# Mutating a minibinder against a DNA repair methyltransferase

The target, from a Bdellovibrionales bacterium methylated-DNA--protein-cysteine methyltransferase: MKYKSNILQTPIGKISVYASEEGVREIRFHNHKKEVLTSLHQEALAQLEEYFRGRRQVFELPLSIKGTDFQVRVWDCLRGLGFGETTNYGSIAHSVGSPRASRAVGNAVGRNPLPIVIPCHRVLHAGGGIGGFSGGLSKKRWLLNHETFRSPISRPGAISLVSVGI

The starting 75-residue binder: QDDWFESDDDEIEMLANTIRTFLESRAEIERRLAQVPPSDKAERADLEEKLRMIAKWFGETAPEFNEVARKRAKQ

The two are predicted to dock like this:
């Protein structure tokens, strides 16, 4: 077993992973509690470390998350965003079949139980503003920079708020 | 506006670390640009776009740093 704790030191500070036999259920930036480690914890911590070291762009983990039907639809939509890809709250609202619900989408994005793994940091305001992030904007900026620096230079088919601003 | 995962006493350190990472990323892309032949216009354009995107992520970092420092000074 490589990891001794469910709390991992990263370039964005300590993060903690919580998991059951059914899947990874929560990632926290604060209020860390120790948890008995399983093989799933070992795998999740390894993938997170690989991500932060720039060796992983896609997470392959079973997830066990609970929320309203709307929240789950939003989070599933976020899981479709690729490494270094960004979108906006309005585009998510269209994708989940509630095109006038950008504010409700923002709420659901902010309640994401698995930041980083479910990439809520990739959602921006339509005007190009950074938007919110549950771990604070410094962490969001770090994640976006990390992914931009390490991503392919161009992304076929993506609709970008930056493109609209050019 | 999101206080759910509020940072502890390391807000200034986290912001400083984010600025450091931005400067390192920028320097590396600029180094790559210096090595790309002028004739490779596609690669140059792509690296320049990365610089614009990274600068966008950090465009208001100085005001954000001052805001955090001001809040800490009042506590």
């Amino acid at each position: 077993m490589k990891y001794k704790s469910n709390i991992l030191q990263t370039p964005i500070g300590k993060i903690s992973v919580y998991a059951s036999e059914e899947g990874v259920r929560e990632i926290r930036f604060h209020n860390h509690k120790k948890e008995v480690l399983t093989s799933l914890h070992q795998e999740a911590l390894a993938q997170l470390e690989e991500y932060f070291r720039g060796r992983r762009q896609v997470f392959e983990l079973p997830l066990s998350i609970k929320g309203t039907d709307f929240q789950v639809r939003v989070w599933d939509c976020l899981r479709g965003l690729g490494f270094g890809e960004t979108t906006n709250y309005g585009s998510i609202a269209h994708s989940v079949g509630s095109p006038r619900a950008s504010r409700a989408v923002g709420n659901a994005v902010g309640r994401n139980p698995l930041p980083i793994v479910i990439p809520c940091h990739r959602v921006l305001h339509a005007g190009g503003g950074i938007g919110g992030f549950s771990g604070g904007l410094s962490k969001k900026r770090w994640l976006l920079n990390h992914e931009t620096f390490r991503s392919p230079i161009s992304r076929p088919g993506a609709i970008s708020l930056v493109s609209v601003g050019i | 506006q999101d206080d759910w995962f509020e940072s502890d006493d390391d807000e200034i350190e986290m912001l400083a670390n984010t600025i450091r990472t931005f400067l390192e990323s920028r320097a590396e892309i600029e180094r790559r640009l210096a090595q790309v032949p002028p004739s490779d216009k596609a690669e140059r354009a792509d690296l320049e776009e990365k610089l614009r995107m990274i600068a966008k992520w950090f465009g208001e970092t100085a005001p954000e740093f001052n805001e955090v420092a001001r809040k800490r000074a009042k506590q």

Binder helices 1 and 2 lie against the target helix bearing S138, R141, W142, N145, T148 and F149, and reach neighbouring loops. Structures and outcomes here are all computed, with nothing measured at the bench. Each variant is compared with its parent sequence, the best design so far.

## S25N

S25, in binder helix 1, hydrogen-bonds to target N145 and touches F149. Under S25N, the predicted interaction is disfavoured, so serine stays. The variant cannot be placed reliably; perhaps an amide is too bulky here.

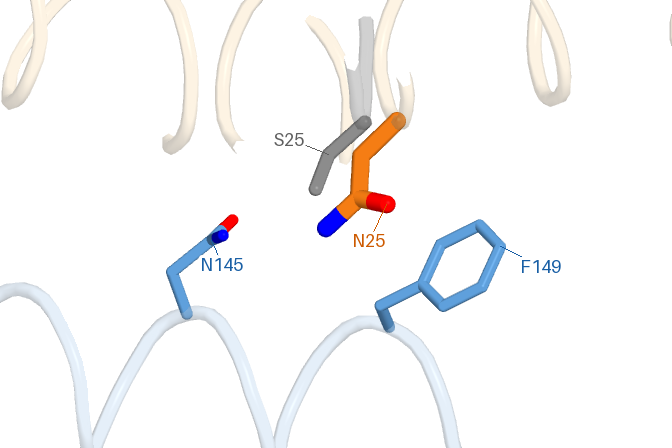
S25N beside target N145 and F149, with the old side chain gray, the new one orange and target residues blue. The close-ups each come from a single predicted structure, whose polar contacts are dashed; only those that persist from model to model count as bonds in the text.

## M14L + K56R + W57F

M14 contacts target I12, S138, K139 and W142. In helix 2, K56 touches target G128, while W57 meets L124, L144 and N145 and hydrogen-bonds to R141 and T148. With these mutations, predicted affinity rises, and the variant becomes the parent sequence.

R56 adds hydrogen bonds to the target backbone at H125 and G128, a job that suits guanidinium. L14 lets go of target W142, and F57 retains R141 and L144. The smaller ring may seat better, though no mutation is isolated.

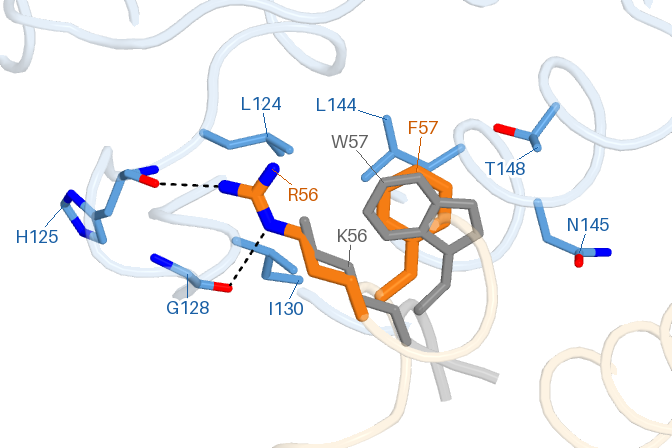
W57F and K56R near target H125, G128, L144 and T148.

## I29V + M53F + R56L

I29 rests against target F149 and M53 against T148, while R56 bonds to the target backbone. Compared with the parent sequence, this variant shows a large predicted loss of affinity and is dropped. No trustworthy complex emerges, but leucine's inability to replace arginine's hydrogen bonds may contribute.

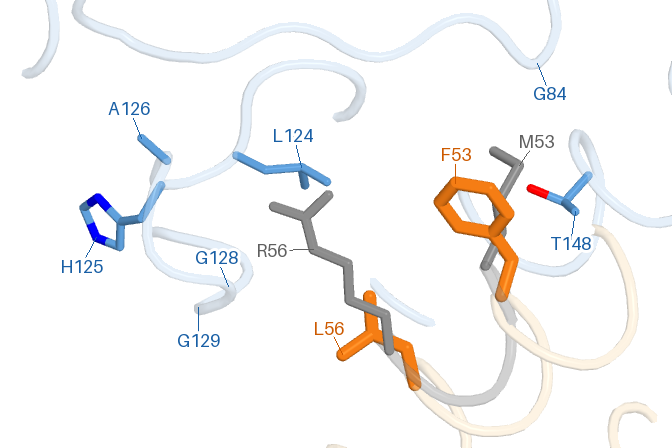
R56L and M53F overlaid on the earlier pose, near target H125, G128 and T148.

## F5Y + E28Y + F57Y + T61H

F5, in the binder's N-terminal loop, grazes target Q9. E28 touches target F149 and V164, F57 meets R141 and L144, and T61 has no regular partner. The prediction is a large regression, so the parent sequence stands.

The binder moves, putting Y28 against target R150 and Y57 against I166, while T18 loses S138 and R141. The added bulk may unseat the helices.

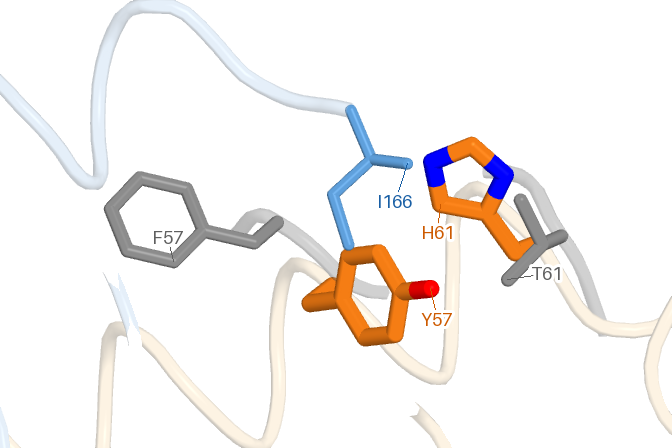
F57Y and T61H near target I166, with the old binder overlaid on the new pose.

## F5Y + E49R

F5 only brushes target Q9, and E49 in helix 2 has no lasting contact. These mutations tighten the modelled grip, and both are kept. Y5 finds no stable partner, R49 just reaches target S151, and binder K50 loses a backbone bond to target T148. The contacts do not explain the gain.

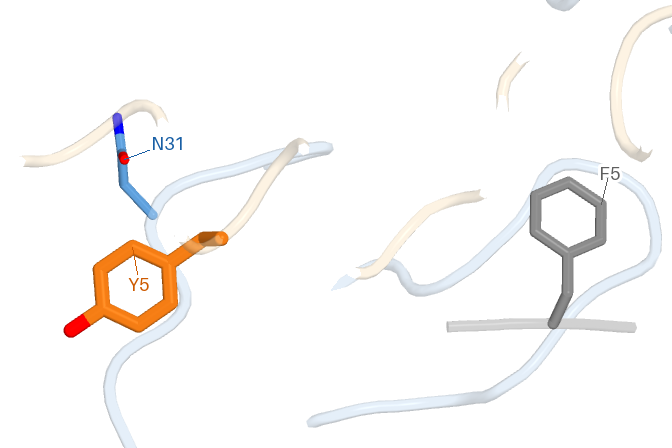
F5Y near target N31, with the old binder overlaid on the new pose.

## Y5M + E6L + I29L + F57Y

Y5 and E6 make no consistent contact, I29 touches target F149, and F57 meets R141 and L144. Under this variant, the predicted interaction is strongly disfavoured, and it is discarded.

L29 keeps target F149 and Y57 adds I130, but binder F58 loses target N145 and E64 loses its salt bridge to R141. Both F57Y variants have fared badly, hinting that a hydroxyl fits poorly, although each carries other mutations.

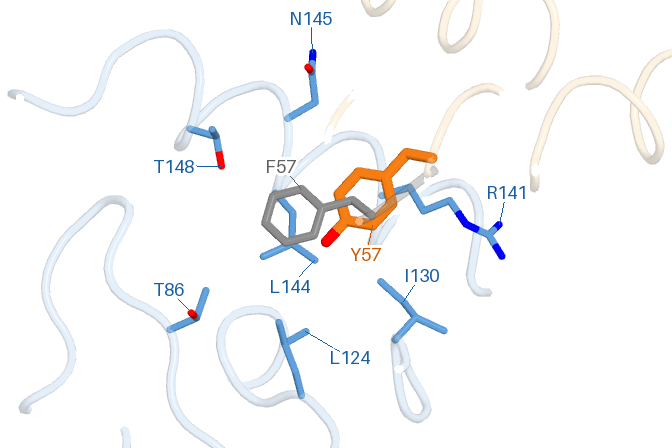
F57Y among target I130, R141, L144 and N145.

## E28D + D46N + I54L + F57W

E28 touches target F149, D46 touches I153, I54 lies against N145 and T148, and F57 against L144. With these substitutions, predicted affinity falls sharply, leaving the parent sequence in place.

D28 and N46 disengage. In a displaced pose, L54 and W57 meet target F149, while binder T18 and T21 lose contacts with target W142. The larger ring may help lever helix 1 away.

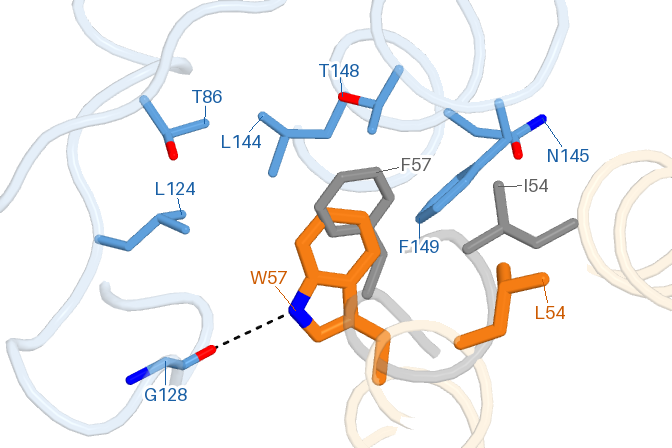
F57W and I54L near target L124, G128, L144 and F149.

## F58V

F58, in helix 2, leans on target R141 and N145. Relative to the parent sequence, F58V shows a predicted gain in affinity and is carried forward.

Valine itself makes no persistent contact. The binder resettles, with L14 losing target S138 and K139 and N17 losing its bond to P11. Its N-terminal loop now docks: D3 and W4 form backbone hydrogen bonds with target K34, and Y5 lies against K33. Removing the ring plausibly permits this arrangement.

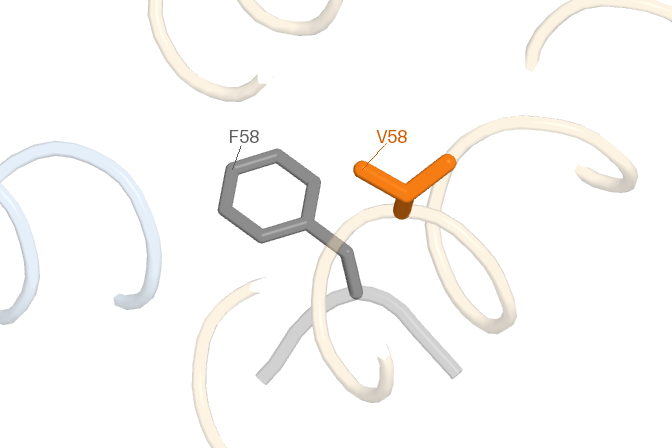
F58V, with the old binder overlaid on the new pose and no target residue close enough to draw.

## Y5A + E6W

Y5 touches target K33. E6 now contacts target I7, forms a salt bridge with K14 and pairs backbones with H32. The computed result is a large step back, and neither mutation is retained.

The binder shifts, A5 loses contact, W6 meets target H30, and the bonds to K34 disappear. Losing the ring and the charge together probably releases the loop.

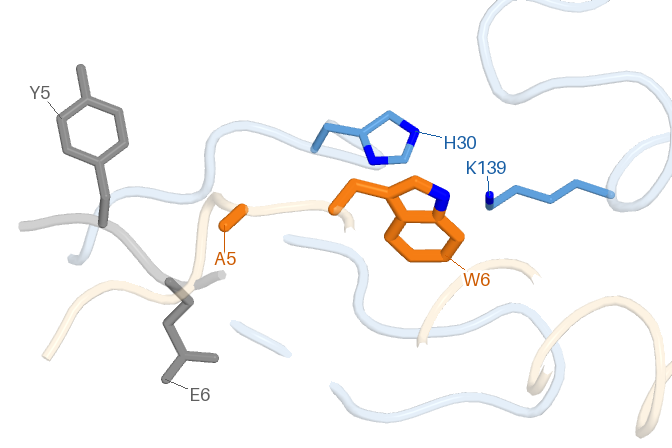
E6W and Y5A near target H30 and K139, with the old binder overlaid on the new pose.

## T18I + M53I + I54V + A62T

T18 touches target W142, M53 spans N145, T148 and F149, I54 touches F149, and A62 has no regular partner. The predicted hold tightens, giving a new parent sequence.

I18 contacts target S138 and W142, I53 turns to I166, and V54 meets N145; T62 stays uninvolved. Binder K50 and T61 gain hydrogen bonds to the target's S151 backbone and R141, respectively. Compact, branched side chains may fit these surfaces better, but the credit cannot be divided.

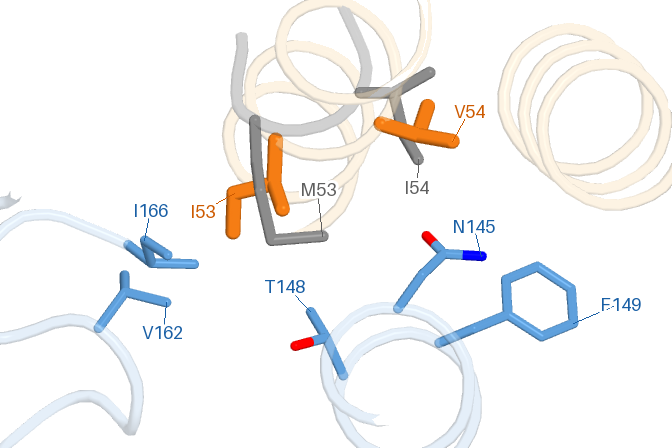
M53I and I54V near target N145, F149 and I166.

## E6Q + K50E + I53M + R56M

E6 pairs with target K14, K50 and R56 bond to the backbone at S151 and G128, and I53 touches I166. Under this variant, the modelled interaction is disfavoured, so the parent sequence remains.

As the binder moves, E50 gains a salt bridge to target R155 and M53 meets F149, but M56 disengages and the loop leaves K33 and K34. The new ion pair apparently cannot compensate.

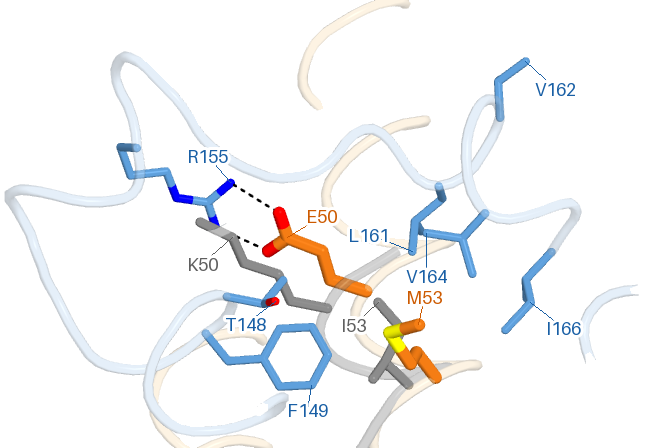
K50E and I53M near target T148, F149, R155 and I166.

## D3N + E6L + D8Y + L14M

D3 bonds to target K34, E6 to K14 and H32, and D8 to N31, while L14 touches I12. With these mutations, predicted affinity drops, and none is kept.

M14 still reaches target I12 in an altered pose, but N3, L6 and Y8 all lose contact. Stripping acids from a loop facing lysines is the likely cost.

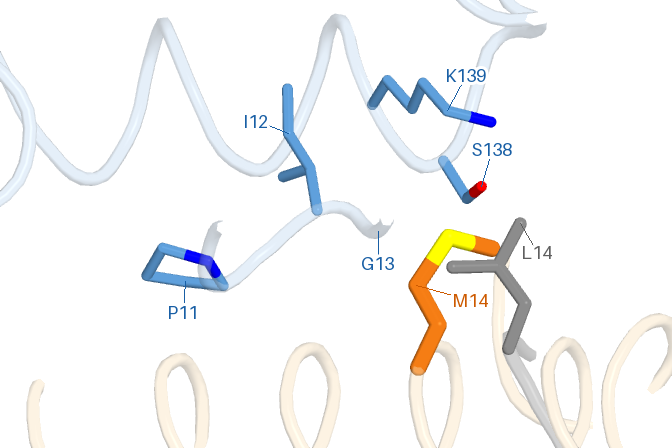
L14M near target I12, S138 and K139.

## D8P + I18M + V54I + E64L

D8 meets target H30 and N31, I18 touches S138 and W142, V54 touches N145, and E64 forms a salt bridge with R141. Against the parent sequence, the predicted loss of affinity is large, and the variant is set aside.

The binder repositions, M18 adds target I12 and K139, and I54 meets F149. However, P8 disengages, the loop leaves target K34, and L64 cannot pair with R141. The lost polar anchors probably outweigh the extra packing.

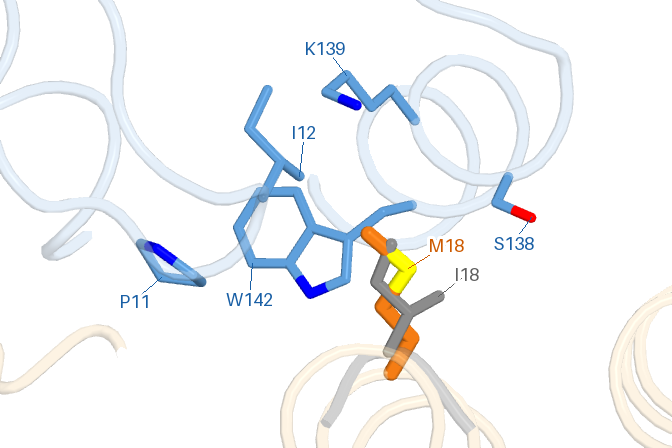
I18M among target I12, S138, K139 and W142.

## L15Y + E28F + I29P + R56V

L15 skims target S138, E28 and I29 contact F149, and R56 bonds to G128. This variant is a large predicted regression and goes no further. Its placement is unreliable, so any explanation is tentative: proline may disrupt helix 1, and valine cannot supply arginine's hydrogen bond.

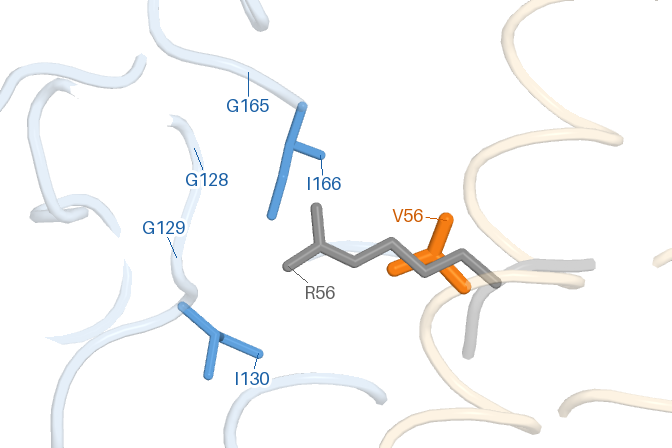
R56V overlaid on the earlier pose, near target G128, I130 and I166.

## E6N + D46N + F57L

E6 holds target K14 and H32, D46 touches I153, and F57 sits among R141, L144, N145 and I166. The modelled grip loosens greatly, and the parent sequence is retained.

In the rearranged complex, N6 and N46 only graze target K14 and I153, L57 loses L144 and I166, and the loop leaves K34. Leucine may underfill the site, though the lost acids could matter as much.

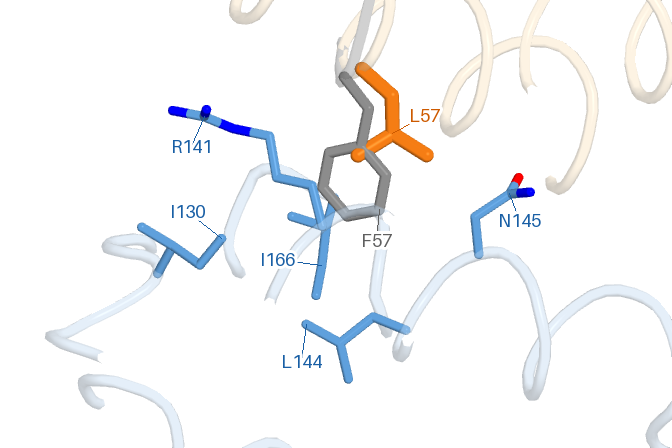
F57L near target R141, L144, N145 and I166.

## N17E

N17, in helix 1, hydrogen-bonds to the backbone of target P11. Under N17E, the predicted interaction is essentially unaffected, and asparagine stays. Glutamate only brushes target P11, and binder E6 and S7 lose some contact with target K14, suggesting these particular contacts are dispensable.

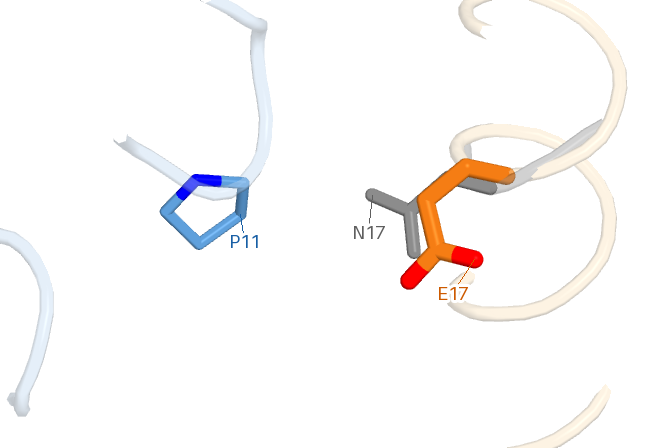
N17E beside target P11.

## What this target wants

The best design carries F5Y + M14L + T18I + E49R + M53I + I54V + K56R + W57F + F58V + A62T. It has a confidently modelled interface and is predicted to bind far better than the start.

Final sequence: QDDWYESDDDEIELLANIIRTFLESRAEIERRLAQVPPSDKAERADLERKLRIVARFVGETTPEFNEVARKRAKQ

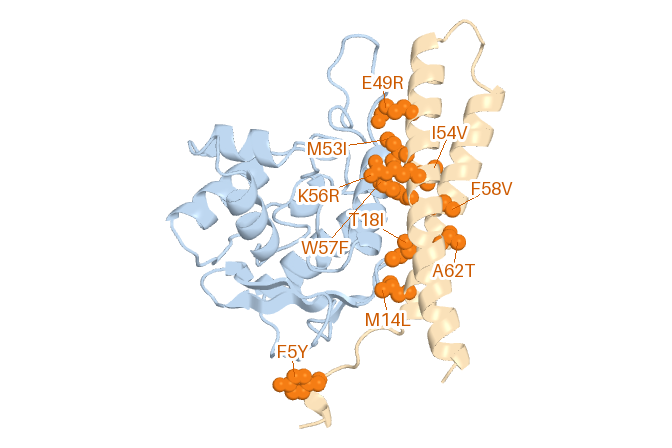
The final complex, with the target pale blue, the binder pale orange and side chains differing from the start as orange spheres.

The predictions favour moderate-sized hydrophobic side chains along the binder helices: L14 against target I12, I18 against W142, I29 against F149, I53 against I166, and V54 against N145. F22 adds a ring against target W142, and F57 sits between L144 and I166.

Around that core, they favour binder S25 bonding to target N145, K50 and R56 donating to backbone at S151 and G128, and E60, T61 and E64 engaging R141. The binder's N-terminal loop does best staying acidic along target H30 to K34, with E6 paired to K14.

The predictions argue against asparagine at binder position 25 and phenylalanine at 58, each tested by a single mutation. Less certainly, since the mutations came in groups, they discourage replacing I29, R56 or F57, or removing the docked loop's acids.